The target was a Phytophthora protein, or possibly one domain of it, from the ubiquitin-like protease family: MNMFSAFKSKVGETIVQFDDLTRFAGEMWLSDGCVFVSTLILADSWTRKNHHGRITSVHVVDPVFLEFGDPNDRKRMIDSSGVLSRVVDTRVILVPVYIDVDIKHWCAAVIDMGSKIIWIYDPKTREDYLDVVETIMKEKIVPLVDKECVLTIRRCSAWHQTDGYNCGVLVVKWFEAFLNVATNTKLGEDLTELTPEQISVEDLNESGYKMFQSVFMDVSTG

The starting binder was a 93-residue helical minibinder: MKKKKKKKFTEEEFEELLKEMMESFDDIHDLVMQINEDSSEEEKEEIEEQVLEKIEETAEKFGDYVDDDNDVILERLGVAAVYILQFLPRKRR

The two are predicted to dock like this:
């Protein structure tokens, strides 16, 4: 198919390719642009609607920044984005994490500044994938946000992926579930298990469709 | 779709067009979600025909708005069509 070039996301001020948008359909792995923009839409909606919880701002790290091989380039790009500036106790930072151990795969991290915990999640529920996510966070993010070395990395058990393609959808759903629970709980509550019940592929496909609608509307108004 | 030049949309006209497009997508998505592993071949073919009919209706409805000055509309329709067609249980050989 002869595809058109690109769309500009309003919320992310970033380019989303036509081919990236089509990956929301079918049995396709979501691109970094679509996971990032979906997560930004979630964060923006949360920031505008949440008036009463302990979390007053939500920010998102662009997963492409974690792909930079040169540490100085990575630091410069993250610093210029402003996402880690003025990190305060009421802030949560959502970090979609792409890994490529034996397959290309989406995982996630959430930096909860109030609790001083970095929660990490893998939709495939694999300890070796979580080991990689932990390493990425320790090497690429923690030095930028935790100069006093107070953050602790903890693992969150949540939805288990049973298909081969919905990891990106599950990451965004996990971010939403985290925000809903964390805003309504006491600071320091144990979030080791968040959504233990199994989710059907049909429910995930519906979630993917809702994500497509949100991104489609965002790039259509940009 | 070959069309004459058309006036640029106002913000209100563009928002209404997007709303109508999203309603069409919801209708088609609802049809696609009726297909499951337990569906008979006859049921799948009936739903596929309904989905293709809705796609044609959507293309006709928004085709009058697509011209050289409205490339944005064409791109949105293209994304929607590709998205929807990927749910249909078919392969071109």
């Amino acid at each position: 198919m002869n595809m058109f070039s690109a769309f500009k996301s309003k919320v992310g001020e970033t380019i989303v390719q036509f081919d990236d948008l089509t990956r929301f359909a079918g049995e396709m792995w979501l691109s970094d642009g679509c996971v990032f923009v979906s997560t930004l839409i979630l964060a923006d909606s949360w920031t505008r609607k949440n008036h009463h919880g302990r979390i007053t701002s939500v920010h998102v790290v662009d997963p492409v920044f974690l792909e930079f091989g040169d540490p100085n380039d990575r630091k410069r790009m993250i610093d210029s984005s402003g996402v880690l500036s003025r990190v305060v106790d009421t802030r949560v930072i959502l970090v979609p994490v792409y890994i490529d151990v034996d397959i290309k795969h989406w995982c996630a991290a959430v930096i909860d500044m109030g609790s001083k915990i970095i929660w990490i999640y893998d939709p495939k529920t694999r300890e070796d994938y979580l080991d990689v996510v932990e390493t990425i966070m320790k090497e690429k993010i923690v030095p930028l946000v935790d100069k006093e070395c107070v953050l602790t990395i903890r693992r969150c058990s949540a939805w288990h992926q049973t298909d081969g393609y919905n990891c990106g959808v599950l990451v965004v759903k996990w971010f939403e579930a985290f925000l809903n629970v964390a805003t309504n709980t006491k600071l320091g509550e144990d979030l080791t298990e968040l959504t233990p019940e199994q989710i059907s592929v049909e429910d995930l496909n519906e979630s993917g469709y809702k994500m497509f609608q949100s991104v489609f509307m965002d790039v259509s108004t940009g | 779709m070959k069309k004459k030049k058309k006036k640029k949309f106002t913000e209100e006209e563009f928002e209404e067009l997007l709303k109508e497009m999203m309603e069409s997508f919801d209708d088609i998505h609802d049809l696609v979600m009726q297909i499951n592993e337990d569906s008979s071949e006859e049921e799948k073919e009936e739903i596929e025909e309904q989905v293709l009919e809705k796609i044609e209706e959507t293309a006709e409805k928004f085709g009058d708005y697509v011209d050289d000055d409205n490339d944005v509309i064409l791109e949105r329709l293209g994304v929607a069509a590709v998205y929807i067609l990927q749910f249909l249980p078919r392969k071109r050989r």

The site brought together two helical stretches of the target, one carrying F18, L21, T22 and F24, the other running from N205 to M217 and including Y209, F212 and F216. Around them lay strand residues F7 and V219 to T221, and loop residues S5, K10, A25, G26 and M28. The starting binder could not be placed reliably on the target. All structures and binding effects described here were computed, and none was measured.

## Mutant 1: M22H

The modeled complex suggested that M22H weakened binding relative to the starting design. It put a polar ring in place of a flexible, hydrophobic side chain in the binder's first helix. Neither version had a dependable position on the target, so no contact could explain the loss.

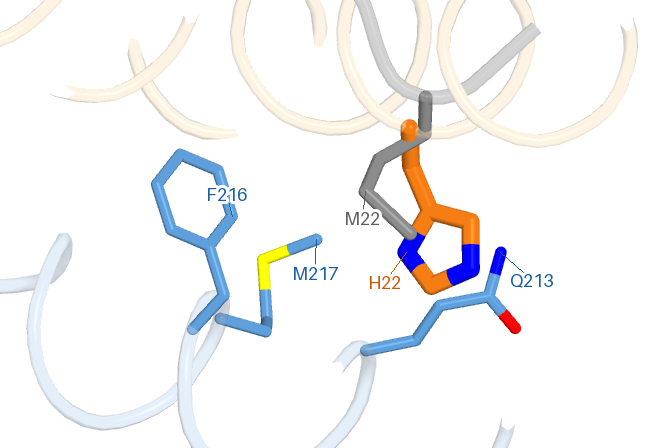
M22H near target Q213, F216 and M217, with the old side chain in gray, the new one in orange and target residues in blue. These views use one predicted model apiece and draw its polar contacts as dashes; the description keeps to bonds found in a majority of the models.

## Mutant 2: F25E/F87N

With F25E/F87N, predicted affinity fell. Phenylalanines in the binder's first and third helices became a charged and a polar residue. Losing hydrophobic surface may have mattered, but the complex remained uncertain and the two effects could not be separated.

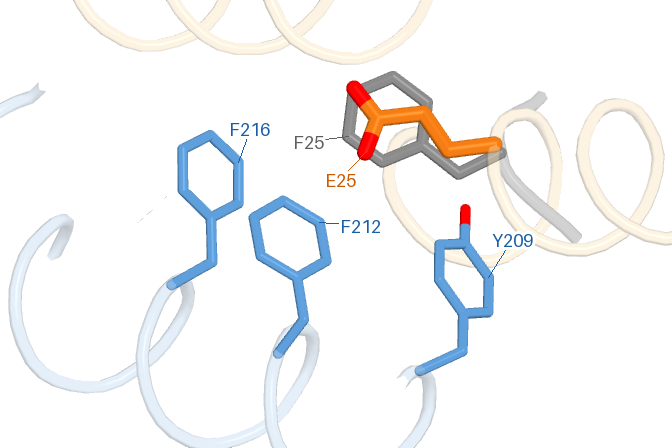
F25E with target Y209, F212 and F216.

## Mutant 3: M22A

The predicted effect of M22A was weaker binding, again without a reliable placement. Since histidine had also fared worse, binder position 22 seemed to favor a sizeable hydrophobic side chain.

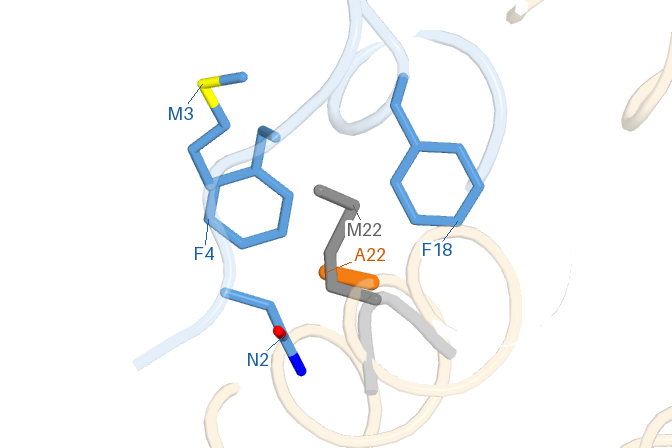
M22A, with the old binder laid onto the new pose, beside target N2, M3, F4 and F18.

## Mutant 4: D26S/L74F

D26S/L74F was computed to be unfavorable for binding. It removed a negative charge from the binder's first helix and added an aromatic ring to the third. The binding mode was still unresolved, leaving no contacts to interpret, and the starting sequence remained the best design so far.

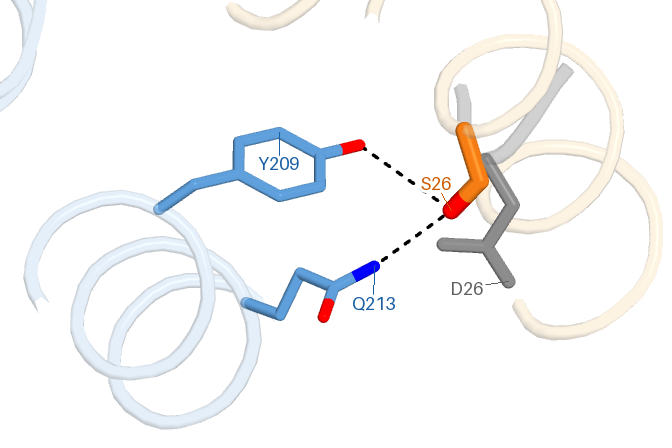
D26S with target Y209 and Q213.

## Mutant 5: I84M

Predicted binding improved with I84M, and this mutant became the best design so far. The binder now took up a defined position, with M84 in its third helix just grazing target Y209. So light a touch hardly explained the gain. Unbranched methionine suits a helix better than isoleucine does, and may have helped the binder settle.

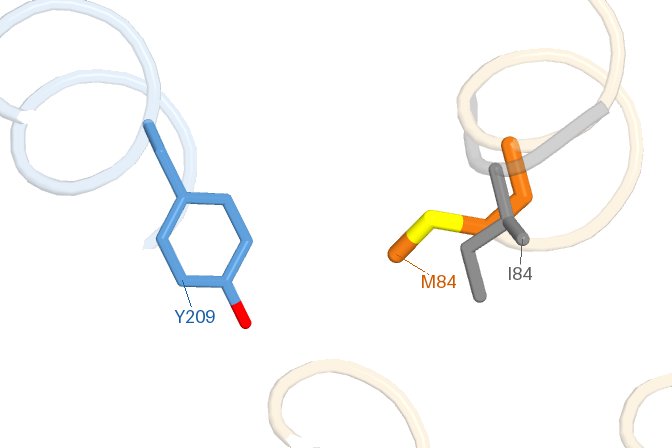
I84M with target Y209.

## Mutant 6: E75F

The modeled complex indicated that E75F weakened binding greatly compared with the best design so far. Binder E75, in the third helix, had lain against target F4 and F7. Those aromatic neighbors might have seemed good company for a phenylalanine, yet the binder lost its defined position. Perhaps the rigid ring did not fit, or the spot needed a polar tip.

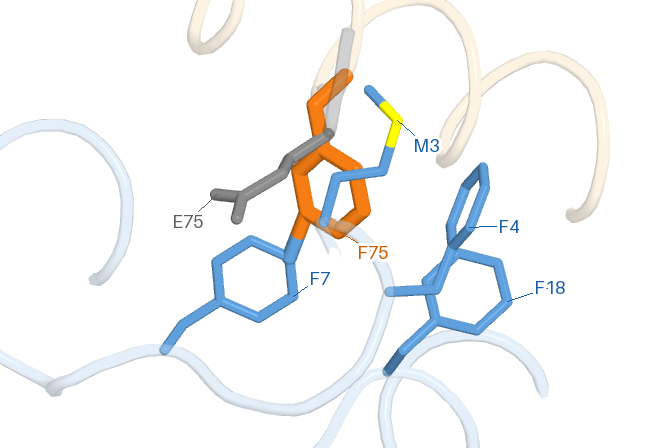
E75F with target M3, F4, F7 and F18.

## Mutant 7: G78N

G78N raised the predicted affinity and was carried forward. The glycine, in the binder's third helix, had only brushed target F4 and F18, whereas the asparagine rested against target M1 and F18. A modest side chain probably filled space that glycine left empty, and no hydrogen bond to the target appeared for it.

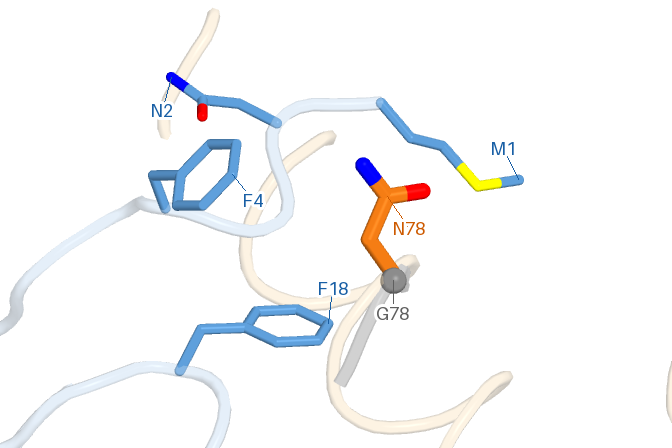
G78N with target M1, N2, F4 and F18.

## Mutant 8: R93N

R93N was expected to leave binding about the same, and it was not kept. This was the binder's last residue, in a loop, and neither side chain made lasting contact with the target.

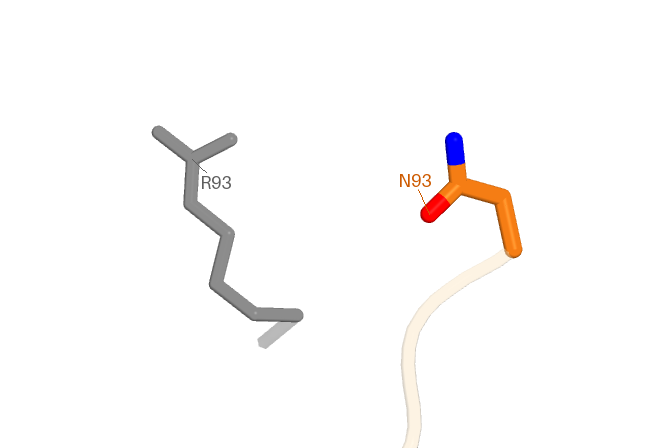
R93N, with the old binder laid onto the new pose and no target residue close enough to draw.

## Mutant 9: R76K

R76K came out as unfavorable for predicted binding. Binder R76, in the third helix, had lain against target F7, F216 and S220, hydrogen bonding to the backbone of V219 and S220 and to the S220 side chain. Lysine bonded to the backbone of F216 and V219 and touched both, but gave up F7 and S220.

Elsewhere, binder V72 reached target T221 and binder E75 bonded to target S5, while binder L18 and N78 lost target S220 and M1, respectively. Positive charge alone was apparently not enough. Arginine's broad, flat guanidinium group probably served better between aromatic rings and backbone carbonyls.

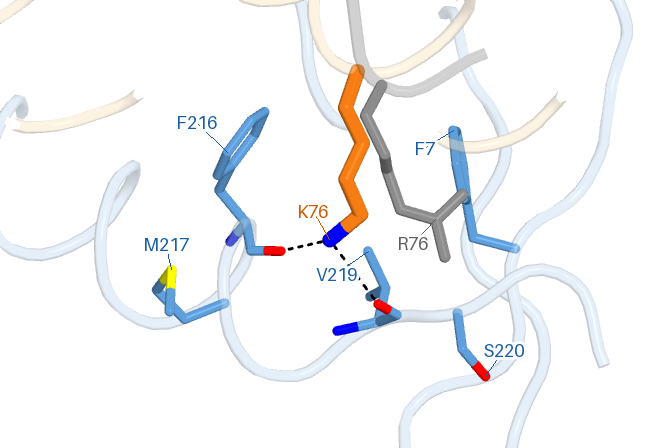
R76K with target F7, F216, M217, V219 and S220.

## Mutant 10: Y83F

Modeled binding worsened with Y83F. In the binder's third helix, Y83 had nestled among target F24, A25, Y209 and F212, and phenylalanine kept all those neighbors. The missing hydroxyl evidently mattered, but it had made no identified hydrogen bond to the target, so the contacts did not say why.

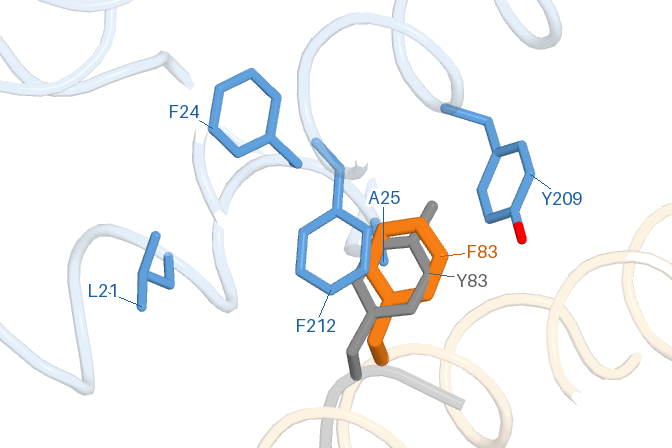
Y83F with target L21, F24, A25, Y209 and F212.

## Mutant 11: Y83M

The modeled complex pointed to weaker binding with Y83M. The binder shifted, and methionine touched only target T22, leaving the tyrosine's former neighbors behind. Binder R76 also lost its packing against target F216, binder N78 lost target M1, and binder V79 lost target L21. Taken with Y83F, this suggested that the ring held the helix in place and the hydroxyl added something further.

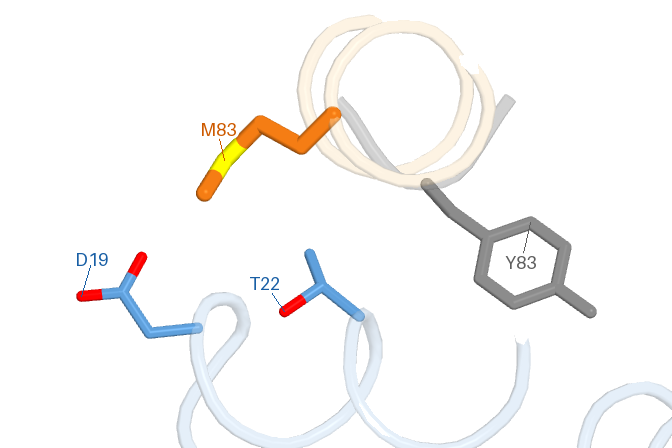
Y83M, with the old binder laid onto the new pose, beside target D19 and T22.

## Mutant 12: H29F

With H29F, predicted affinity rose, giving a new best design so far. Binder H29, in the first helix, had hydrogen bonded to target E206 and leaned on Y209. Phenylalanine gave up the bond and lay against both residues, so a nonpolar ring may have been worth more than a polar link at this edge of the site.

The change also spread along the interface. Binder F14 reached target T221, binder E15 formed a salt bridge with target K10, and binder L18 moved from target S220 to F216. Binder R76 lost its contact with target F7 and its bond to the S220 side chain.

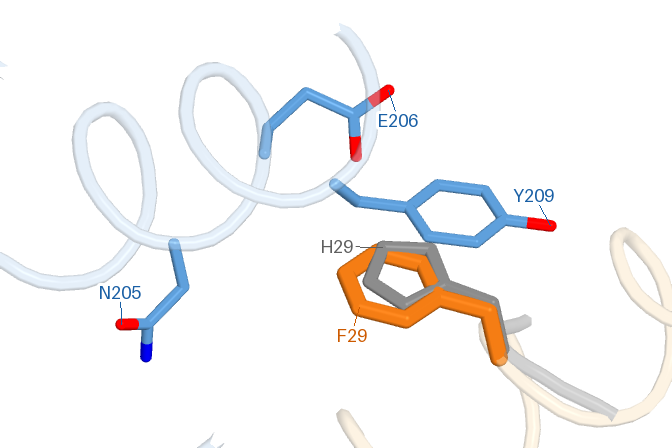
H29F with target N205, E206 and Y209.

## Mutant 13: F25Y/M84Y

The predicted effect of F25Y/M84Y was much weaker binding. Binder F25 had hydrogen bonded through its backbone to target Y209, and binder M84 by now sat firmly against the same residue. With both replaced by tyrosine, the binder could no longer be placed reliably. Crowding around Y209 was a plausible cause, though neither mutation could be singled out.

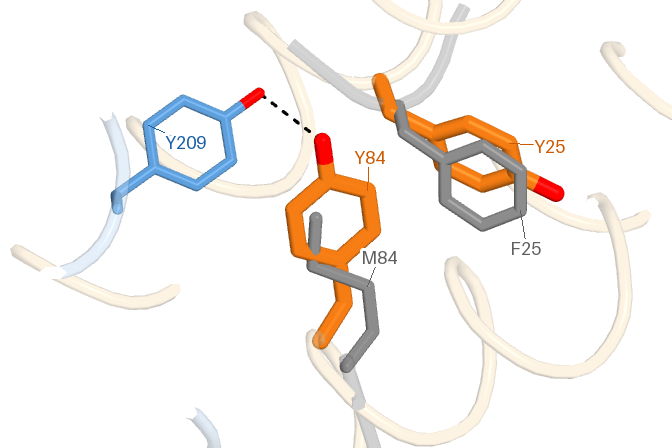
F25Y/M84Y with target Y209.

## Mutant 14: F25D

F25D was computed to be strongly unfavorable, and the binding mode again became uncertain. The bond from binder F25 to target Y209 had used the backbone, which aspartate also has, so its chemistry did not explain the loss. More likely the phenyl ring supported the binder's fold or its seating on the target, a job poorly suited to a short, charged side chain. Both earlier mutants that made this position more polar had also fared worse, although each carried a second mutation.

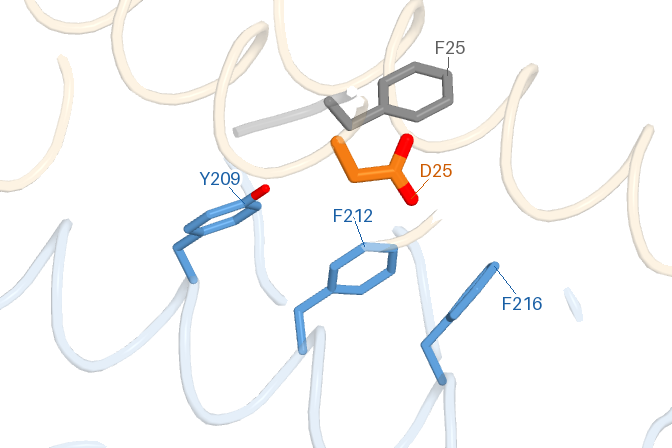
F25D, with the mutant laid onto the earlier design's pose, beside target Y209, F212 and F216.

## Mutant 15: E11D/F29W

Predicted binding worsened sharply with E11D/F29W. In the binder's first helix, E11 had formed a salt bridge with target K10, and the shorter aspartate made no lasting contact. Binder W29 kept target E206 and Y209, added N205 and hydrogen bonded to E206.

Binder L18 regained target S220, and binder R76 recovered target F7 and its bond to S220. However, binder F14 lost target T221, and binder E15 also lost its bridge to K10. The broken salt bridges may have outweighed the gains, or the larger ring may have nudged the helix, and this pairing could not distinguish the two.

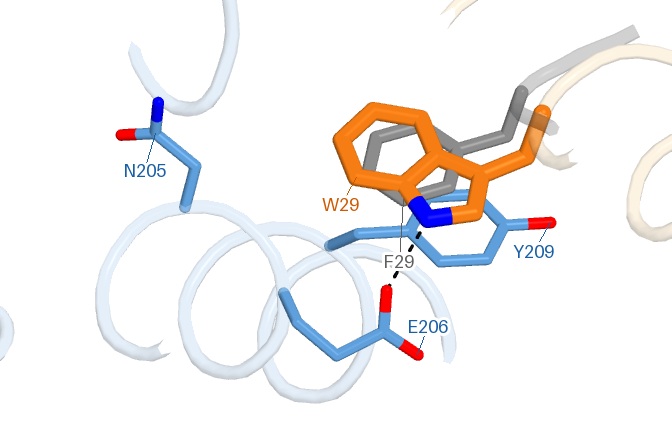
F29W with target N205, E206 and Y209.

## Mutant 16: M22L

The modeled complex suggested that M22L tightened binding, and it was kept. Binder M22 had rested on target Q213 and F216, and leucine held both while adding M217. Binder F14 lost target T221 and binder R76 lost its bond to the backbone of target S220, apparently at tolerable cost. The result fitted the earlier losses with histidine and alanine, since leucine preserved hydrophobic bulk, in a more compact shape than methionine.

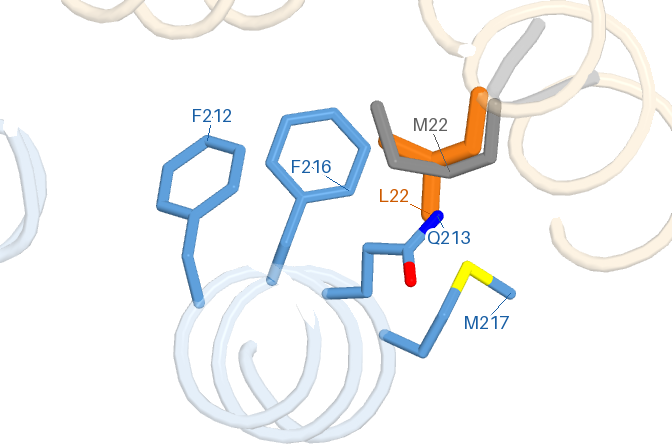
M22L with target F212, Q213, F216 and M217.

## Mutant 17: A80L/R93N

A80L/R93N increased the predicted affinity, and both mutations were carried forward. Binder A80, in the third helix, had scarcely reached target F212, while leucine fitted against both F212 and F216. Binder M33 also gained target N205, and binder D26 lost a backbone hydrogen bond to target Y209.

Binder residue 93 still made no lasting contact, and R93N alone had been neutral in an earlier design. The gain therefore probably came from leucine filling a gap beside the aromatic rings.

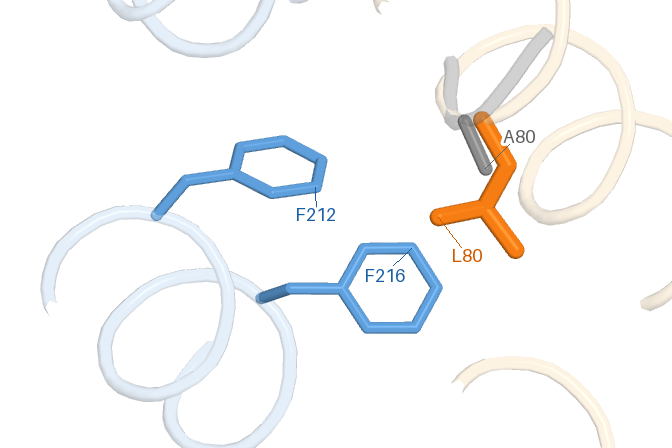
A80L with target F212 and F216.

## Mutant 18: Q86K

Q86K was expected to make binding neither appreciably stronger nor weaker, and it was not kept. Binder Q86, in the third helix, had hydrogen bonded to target T22 and lain against T22 and M28. Lysine preserved all this and also touched target A25. Either long side chain with a polar tip seemed to serve.

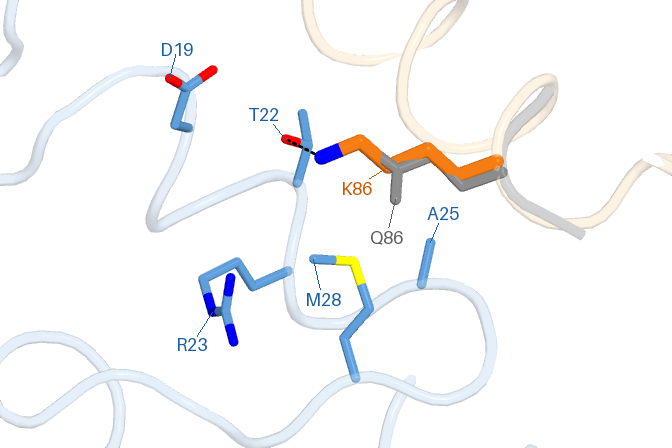
Q86K with target D19, T22, R23, A25 and M28.

## The final design and what the target wanted

The best design overall carried M22L/H29F/G78N/A80L/I84M/R93N. It had a well-defined modeled interface and was predicted to bind far better than the start.

Its sequence was: MKKKKKKKFTEEEFEELLKEMLESFDDIFDLVMQINEDSSEEEKEEIEEQVLEKIEETAEKFGDYVDDDNDVILERLNVLAVYMLQFLPRKRN

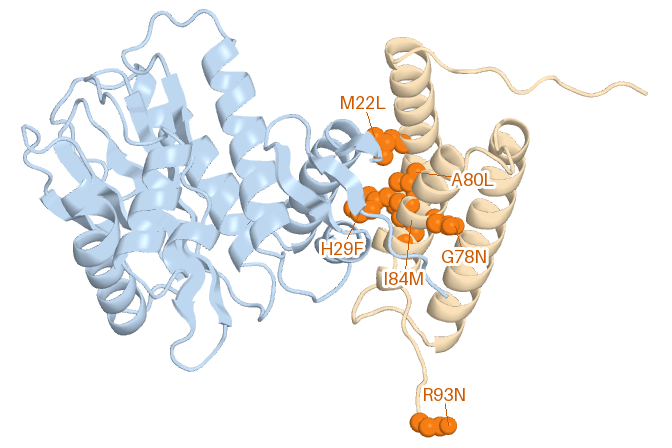
The whole final complex, with the target in pale blue, the binder in pale orange and side chains that differ from the start as orange spheres.

The predictions favored a binder that covered the target's aromatic surface with two helices. In the third helix, binder V79, L80 and Y83 formed the center, together covering target F7, F18, L21, F24, Y209, F212 and F216. Position 83 preferred tyrosine, 80 appeared to prefer leucine to alanine, and asparagine at 78 and methionine at 84 suited the margins. In the first helix, leucine at 22 against target F216 and M217 did best, as did phenylalanine at 29 against target E206 and Y209.

Polar contacts bordered this core. Binder R76 bonded to the backbone of target F216 and V219, and arginine was preferred to lysine there. Binder E11 paired with target K10, binder E75 with target S5, and binder D26 with target Y209 and Q213. Position 86 accepted glutamine or lysine against target T22.

The predictions argued against a small or polar residue at binder position 22, replacing F25 with something more polar, putting phenylalanine at 75, or trimming Y83. Paired tyrosines at 25 and 84, and E11D combined with F29W, were also strongly disfavored. Well-fitted hydrophobic side chains brought most of the predicted gains, while an added contact or hydrogen bond did not guarantee one.